# Designing a nanobody against a Nitrospirota surface-adhesin protein E-like domain

The binder covers a largely hydrophobic face of β-strands, bordered by a helix and by loops, one of them rich in glycine and serine. This surface belongs to a surface-adhesin protein E-like domain-containing protein from Nitrospirota, and the sequence may represent just one domain of it.

Target sequence: MHAEWVAVEKNNELAGIMTVYVDPDTIRRKGNLVTMWQLIDFMTMQGGRSPSRFSSTKIQKEFDCAEERLRLLAFTNFWGNMGTGEPSGAYVEGGNWVAVEPDSINQALWEVACNKQ

Starting nanobody: QVQLVESGGGLVQPGGSLRLSCAASRSISVFTVYGWYRQAPGKERESVASHNNDGSTNYADSVKGRFTISRDNAKNTVYLQMNSLKPEDTAVYYCTTLDLLLDRSSWGQGTQVTVSS

Predicted starting complex, target first:
């Protein structure tokens, strides 16, 4: 695995810091449709890991660069931070398209996927 | 935006039972992870239970076998059944969500559980 995770945004939620990363090397293009993997990493709170038994999750999304929309294709949860540890996951059949919201994390991801920056 | 409201807390004798509820303000994606965290006075917040995005459940070792998380999709509600309660379970209990499509988490305001004779 040759991933180079690039941080997109940190989110300071009550459960701790949640950081969203992208891996530009995972970008795959077919016309106006682009898939890309992101990773969400959770800083563990002092005293332990999430009871969900994962501290990070990799998410594959498909972006429509013409219509400014995205959908979820797959996820893989990892026990450890930054995609380490035992994985589990699923492919998502028939995921619904949602619009890219202005000033959202998904807008930043769409801009990376669609080469707008 | 999702608002989470916890209820069902209260004062209970050791060995007793309580059922916590967490109602979401609207229907949430099937890829949403629900969790329960707790924070006792003077201690760090700790995770208690989760209902994962793949349908699996996880529990902290300190509550395994005594607590059960469940989900009612028709009511947009998650439950924590707490049996065989101990004084060590005294805490404010928080419901949480993690939305993988929107890359967001949310927290409720918490409900107090007190286990005392």
């Amino acid at each position: 695995m040759h991933a180079e995770w690039v941080a997109v945004e940190k989110n300071n939620e009550l459960a701790g810091i949640m950081t969203v990363y992208v891996d530009p090397d995972t970008i795959r293009r077919k016309g106006n449709l682009v898939t890309m993997w992101q990773l969400i990493d959770f800083m563990t709170m002092q005293g332990g890991r999430s009871p969900s038994r994962f501290s990070s999750t990799k998410i594959q999304k498909e972006f429509d660069c013409a219509e400014e929309r995205l959908r979820l294709l797959a996820f893989t949860n990892f026990w450890g931070n930054m995609g380490t540890g035992e994985p589990s996951g699923a492919y998502v059949e028939g995921g619904n398209w949602v619009a890219v919201e202005p000033d959202s994390i998904n807008q930043a991801l769409w801009e990376v996927a669609c080469n707008k920056q | 935006q999702v608002q989470l409201v916890e209820s069902g807390g209260g004062l209970v004798q050791p060995g007793g039972s309580l059922r916590l509820s967490c109602a979401a303000s609207r229907s949430i994606s099937v890829f949403t992870v629900y969790g329960w965290y707790r924070q006792a006075p003077g201690k760090e917040r700790e995770s208690v239970a989760s209902h994962n995005n793949d349908g699996s459940t996880n529990y902290a070792d300190s509550v395994k076998g005594r607590f059960t998380i469940s989900r009612d999709n028709a009511k947009n509600t998650v439950y924590l059944q707490m049996n065989s309660l101990k004084p060590e379970d005294t805490a404010v209990y928080y419901c949480t969500t993690l939305d993988l499509l929107l890359d967001r988490s949310s927290w409720g305001q918490g409900t107090q559980v007190t286990v005392s004779s």

All structures and binding outcomes here come from computational prediction, and none has been measured in an experiment. Numbering runs sequentially along each chain rather than by an antibody scheme, and residues belong to the binder unless marked as the target's.

At the start, all three binding loops, CDR1, CDR2 and CDR3, meet the target, as does part of the framework. Each variant is made from and compared with the baseline, the best design so far. Its edits carry forward only if it becomes the new baseline.

1. What does L98S/R104Y in CDR3 do? Predicted binding is greatly reduced. In the baseline, L98 rests against target M18 and F42, and R104 forms a salt bridge with target E101. The variant cannot be placed reliably on the target. Giving up either the hydrophobic contact or the charge pair could be responsible.

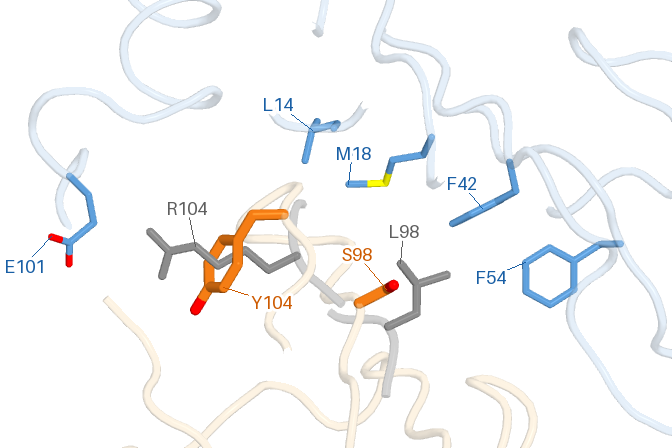
L98S/R104Y near target M18, F42 and E101, with old side chains gray, new ones orange and target residues blue. Throughout, dashed lines are the polar contacts of just the one model drawn; the text goes by what most predictions agree on, which may be fewer bonds.

2. How does N53E/L100Q, spanning CDR2 and CDR3, fare? It is a much poorer predicted binder, with no dependable placement. Beforehand, N53 lies against target F75 and hydrogen-bonds to target N77, while L100 contacts target I59 and F75. A new charge and a polar amide probably suit this oily patch badly.

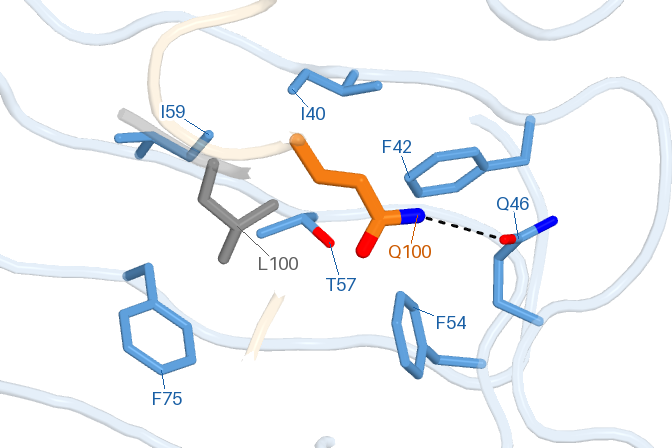
L100Q among target I40, F42, I59 and F75.

3. What follows from L102E/D103Y in CDR3? Predicted binding is essentially unchanged, so the baseline stays. Position 102 only grazes the target either way. Y103 gives up the aspartate's salt bridge to target K61, but still hydrogen-bonds to target Q38 and spreads across target V20, I40, I59, K61, I105 and L109. That broader packing may offset the missing charge pair and the contacts lost elsewhere.

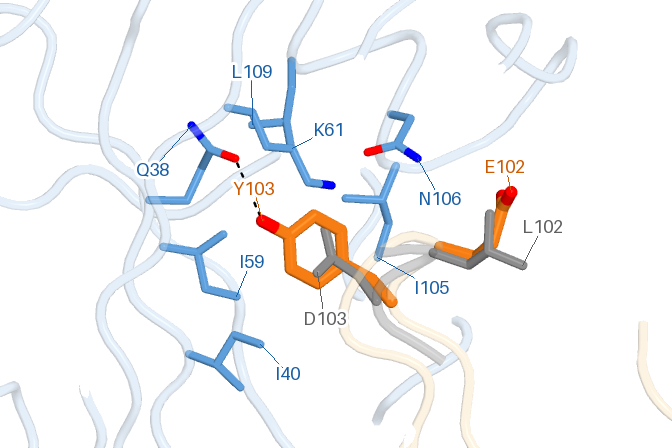
L102E/D103Y beside target Q38, K61, I105 and N106.

4. What happens with F31M/Y59W, in CDR1 and CDR2? The variant is predicted to bind more tightly and becomes the baseline. F31 contacts target L72, F75 and V92, whereas flexible M31 keeps the first two and reaches target I59. Y59 skims target P51, and W59 has no consistent partner. The binder shifts, losing some framework contacts while R26 pairs with target E101, S56 bonds to target S52 and N58 to the backbone of target G47. Methionine may fit the strands better, but neither edit is tested alone.

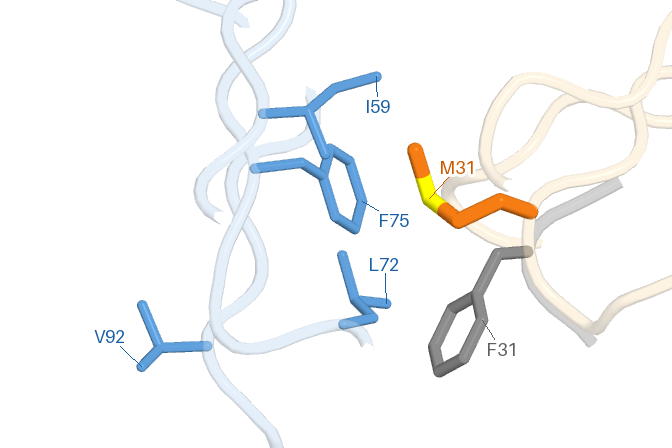
F31M against target I59, L72, F75 and V92.

5. Where does V30A/L102Y, in CDR1 and CDR3, lead? Predicted binding is reduced. A30 loses the valine's faint contact with target L72, and Y102 stays peripheral despite its size. The binder moves, bringing T32 onto target F75 and V33 onto target F54 but taking M31 off target I59 and L72. The cost may therefore be indirect.

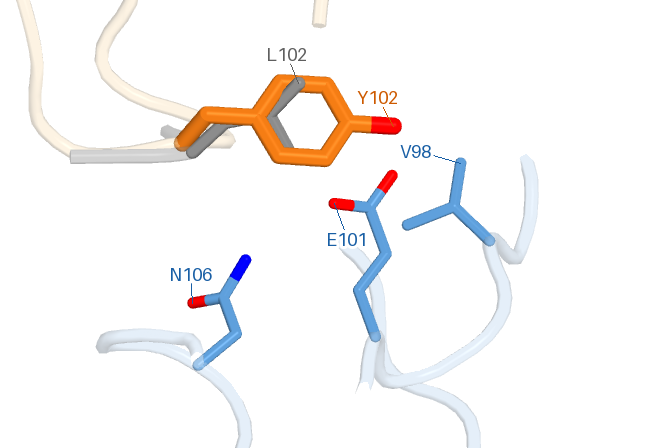
L102Y near target V98, E101 and N106.

6. How does CDR3 respond to R104W/S105V? The variant is predicted to bind far more weakly. Baseline R104 pairs with target E101, and S105 brushes target L14 and I17. No reliable complex emerges after the edits, so lost charge and added bulk are only candidate explanations.

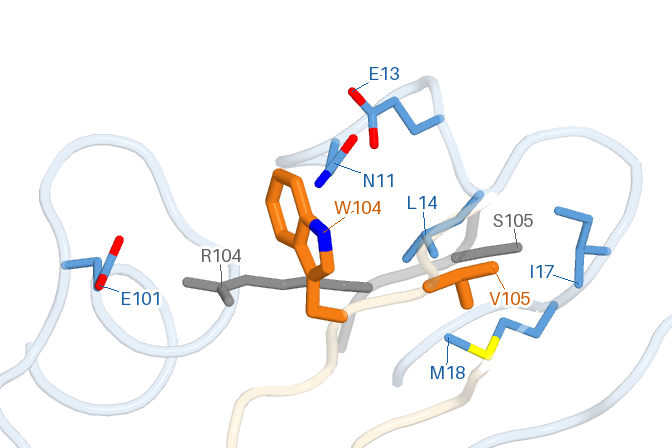
R104W/S105V near target L14, I17 and E101.

7. What comes of N53T/L100H, in CDR2 and CDR3? Predicted binding falls sharply, and the binder's position becomes uncertain. In this baseline, N53 still meets target F75 and N77, while L100 sits against target I40, F42 and F54. Threonine may not reproduce the asparagine's hydrogen bond, and histidine brings polar nitrogens to a hydrophobic site.

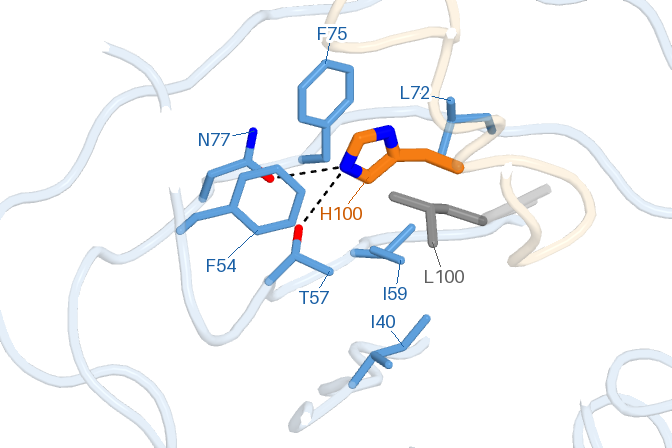
L100H among target I40, F54, I59 and F75.

8. What is the effect of N52G/L101S in the same two loops? This is a far poorer predicted binder, without a trustworthy placement. Baseline N52 leans on target F54. L101 nestles against target K61, L70 and L72, and its backbone hydrogen-bonds to target K61 and N106. Both edits remove packing surface, and glycine may also loosen CDR2.

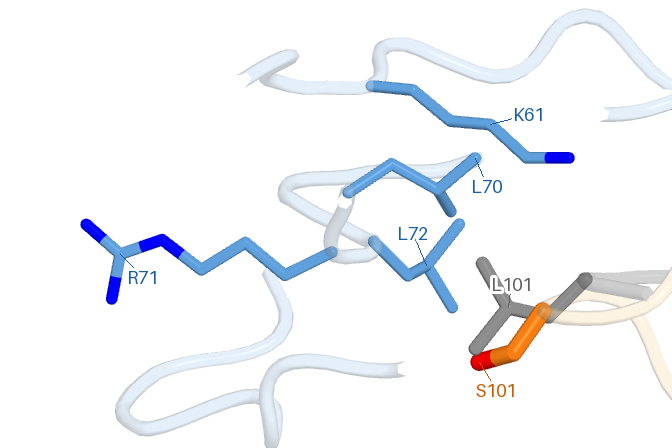
L101S beside target K61, L70, R71 and L72.

9. How does D54E/L98F, again in CDR2 and CDR3, compare? Predicted binding is much reduced. Before the edits, D54 lies against target G89, and L98 against target M18, F42 and Q46. Each replacement keeps its chemical class but grows, so crowding is plausible, although the modelled complex is too uncertain to show it.

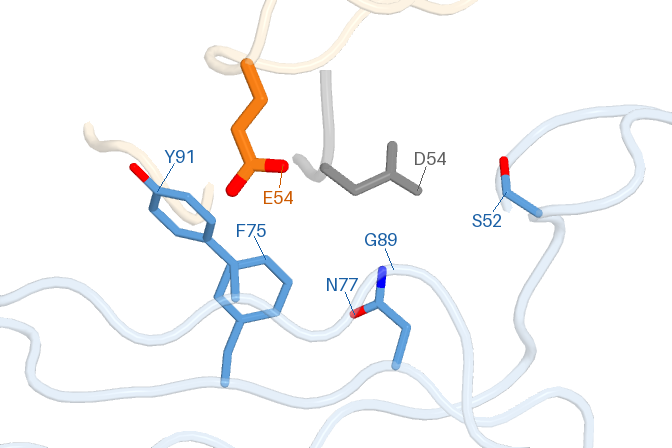
D54E near target S52, N77 and G89, with the variant laid onto the earlier design's pose.

10. What about N53D/L100I in those loops? The variant is predicted to bind much more weakly and finds no convincing position. Aspartate puts a charge where N53 meets target F75, and cannot donate a side-chain hydrogen bond to target N77. Isoleucine alters the branching where L100 meets target I40, F42 and F54. Either small change could matter, so similar size is no guarantee of a similar result.

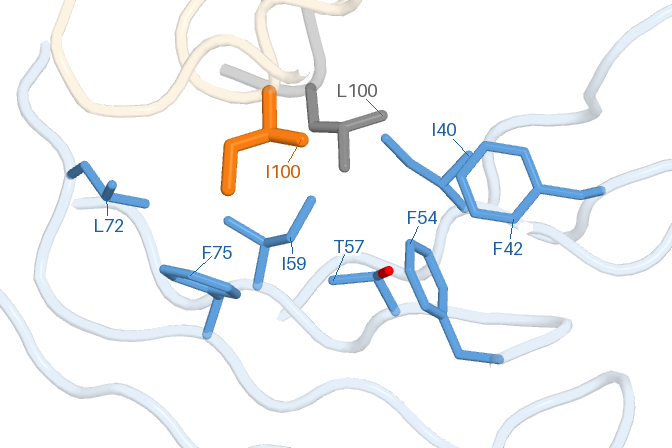
L100I among target I40, F42, F54 and I59.

11. What does R26Y/V33L do in CDR1? Predicted binding is improved, and this variant becomes the baseline. Y26 gives up the arginine's salt bridge to target E101 and finds no lasting partner. V33 grazes target F54, and L33 also brushes target Q46. Elsewhere, L98 gains target I17, L100 gains target M18, and D54 replaces S56 in bonding to target S52. The edited residues' own contacts do not explain the gain, which may reflect better seating of neighbouring loops.

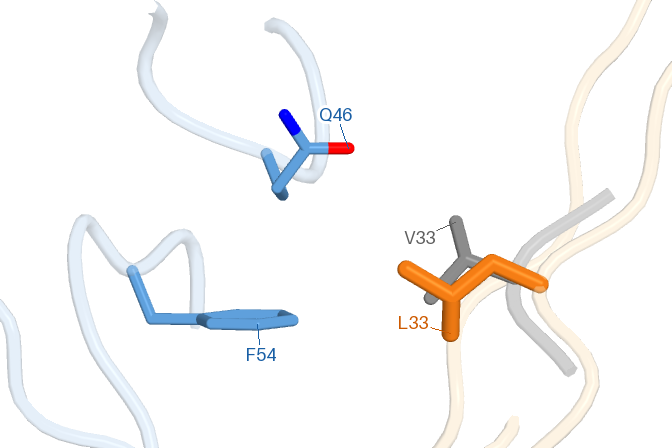
V33L beside target Q46 and F54.

12. How does N52H/L101I, in CDR2 and CDR3, turn out? It is a poorer predicted binder. H52 keeps the contact with target F54 and adds a hydrogen bond to the backbone of target G47. I101 retains its backbone bonds and its contact with target L72, but no longer packs against target K61 and L70. The lost packing may outweigh the new bond, or histidine may carry its own cost.

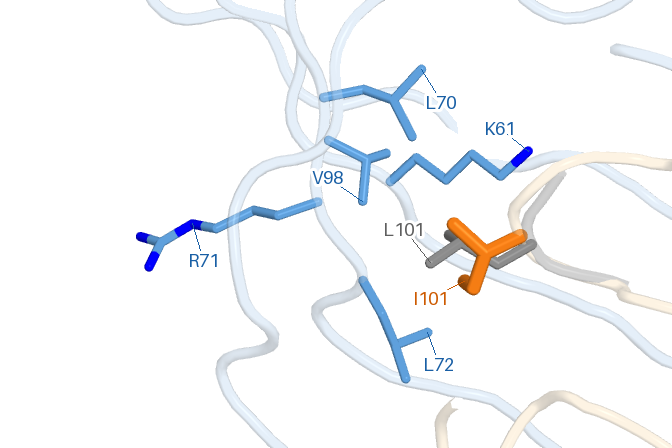
L101I beside target K61, L70, L72 and V98.

13. What happens when CDR2 takes D54T/N58R? Predicted binding drops steeply. D54's hydrogen bond to target S52 and N58's to the backbone of target G47 both disappear. T54 merely skirts that target loop, R58 makes no stable contact, and N52 and L98 lose target F54 and M18 respectively. The original polar pair probably helps hold CDR2 in place.

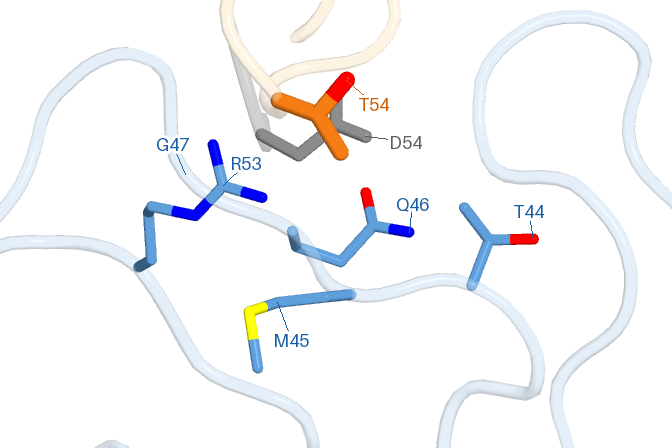
D54T near target T44, M45, Q46 and G47, with the old binder laid onto the new pose.

14. Where does L33E/N52H, in CDR1 and CDR2, leave the design? It is predicted to bind far more weakly. E33 presses against target F54, which L33 only grazes, while H52 leaves that ring and bonds to the backbone of target G47. D54 and N58 lose their hydrogen bonds to the target. A carboxylate against a nonpolar ring may be costly, and histidine may displace the existing bonds.

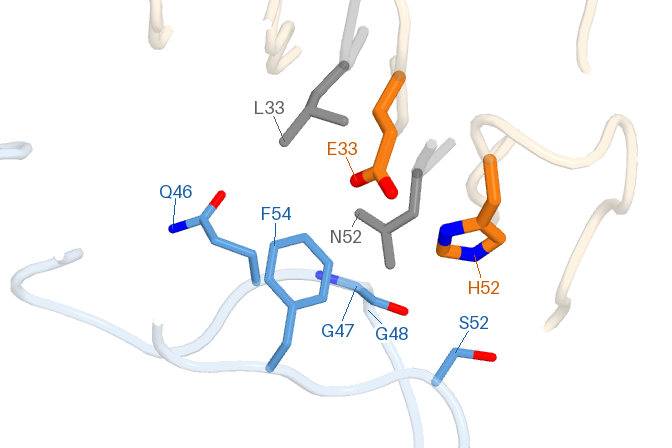
L33E/N52H beside target G47, S52 and F54.

15. And N52H/L102E, in CDR2 and CDR3? Predicted binding is greatly reduced. N52's packing against target F54 dwindles to a light touch with histidine, and N58 loses its bond to target G47. Position 102 remains marginal. Since L102E also appears in the neutral third variant and every N52H variant does worse, histidine is the likelier cause, though it is never isolated.

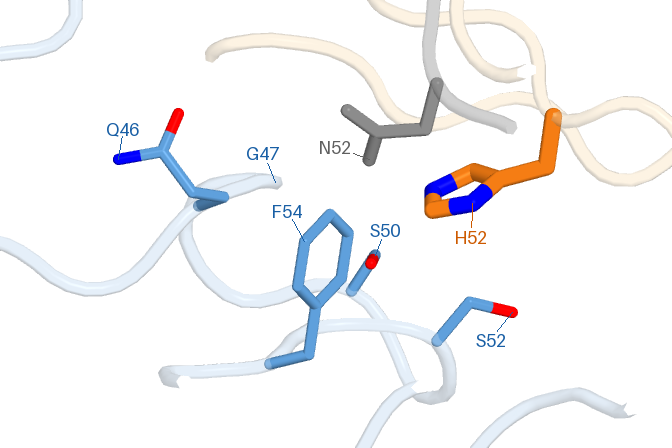
N52H near target G47, S50, S52 and F54.

16. What results from L100V/D103S in CDR3? The variant is a much poorer predicted binder. The binder shifts, and V100 meets target I59, L72 and F75 instead of target M18, I40 and F42, while M31 loses target I59 and L72. S103 hydrogen-bonds to target Q38 and K61 but lacks the salt bridge and the contact with target V20. The shorter side chains seem unable to sustain the baseline's arrangement.

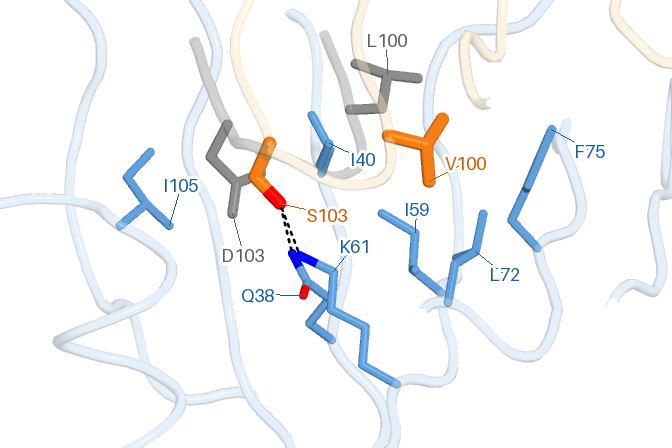
L100V/D103S among target Q38, I59, K61, L72 and F75.

17. How does M31F/R104E, in CDR1 and CDR3, fare? Predicted binding is far weaker. The restored F31 keeps target L72 but trades target I59 and F75 for target V92 and G95. Position 104 moves from the fringe of target L14 and E101 to that of target M18. As the binder shifts, L98 loses target I17 and L100 loses target M18. The rigid ring or repulsion from target E101 could drive this.

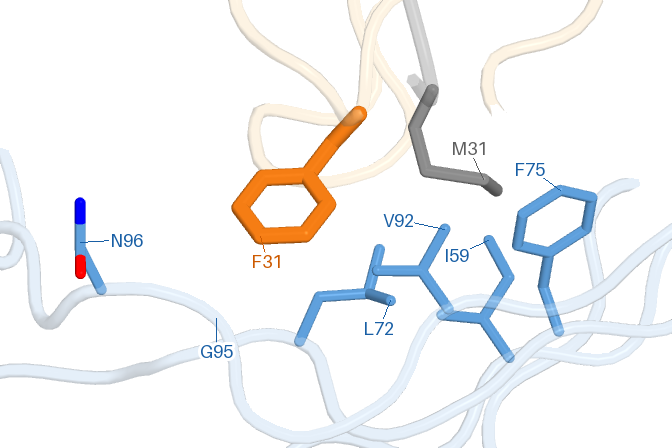
M31F among target I59, L72, F75, V92 and G95.

18. What does L98I/D103T do in CDR3? The variant is predicted to bind more weakly. I98 keeps the leucine's partners, target I17, M18 and F42. T103 hydrogen-bonds to target K61 and N106, but gives up the salt bridge and the contacts with target Q38 and V20. Those losses suggest position 103 as the cause, and new packing by L33 apparently does not compensate.

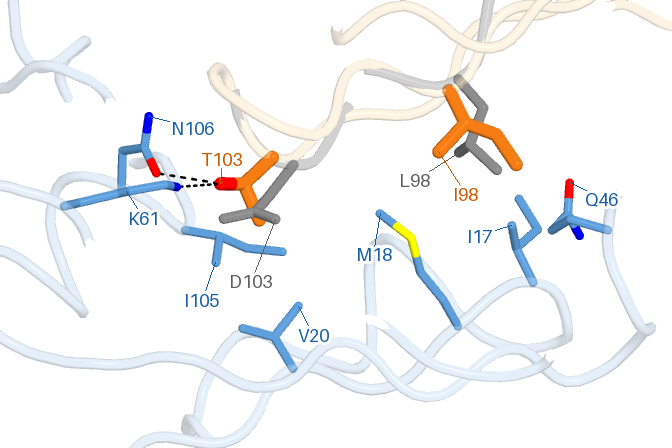
L98I/D103T near target I17, M18, V20, K61 and N106.

The best design overall is variant 11, which carries R26Y/F31M/V33L/Y59W. It is a far better predicted binder than the starting nanobody, although confidence in its modelled interface is only moderate.

Final sequence: QVQLVESGGGLVQPGGSLRLSCAASYSISVMTLYGWYRQAPGKERESVASHNNDGSTNWADSVKGRFTISRDNAKNTVYLQMNSLKPEDTAVYYCTTLDLLLDRSSWGQGTQVTVSS

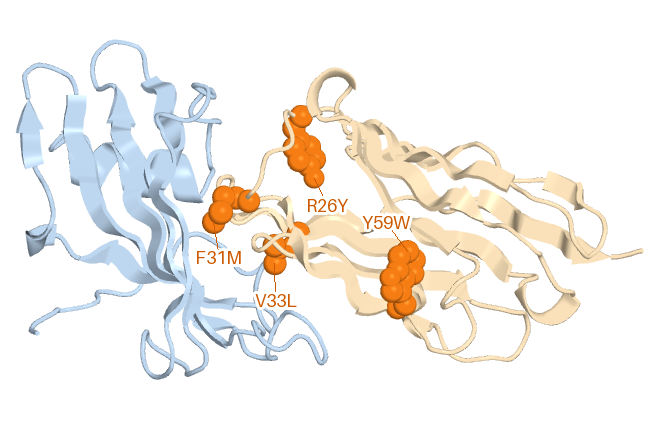
The whole final complex, with the target pale blue, the binder pale orange and side chains that differ from the start as orange spheres.

For this target, the predictions favor an aliphatic centre on the strands. L98 covers target I17, M18 and F42, L100 covers target M18, I40 and F42, and L101 lies against target K61, L70 and L72. Flexible M31 completes the patch at target I59, L72 and F75. Position 103 appears to need a side chain that engages target Q38 and K61, either with aspartate's charge or perhaps with tyrosine's broad packing.

Around that centre, they favor small polar residues in CDR2: N52 against target F54, and N53, D54 and N58 hydrogen-bonding to target N77, S52 and G47 respectively. Framework D61 adds a salt bridge to target R49.

The predictions argue against polar or reshaped replacements for the central leucines, histidine at 52, glutamate at 33, serine or threonine at 103, and replacing R104. Because every edit comes paired with another, each of these single-position preferences remains an inference.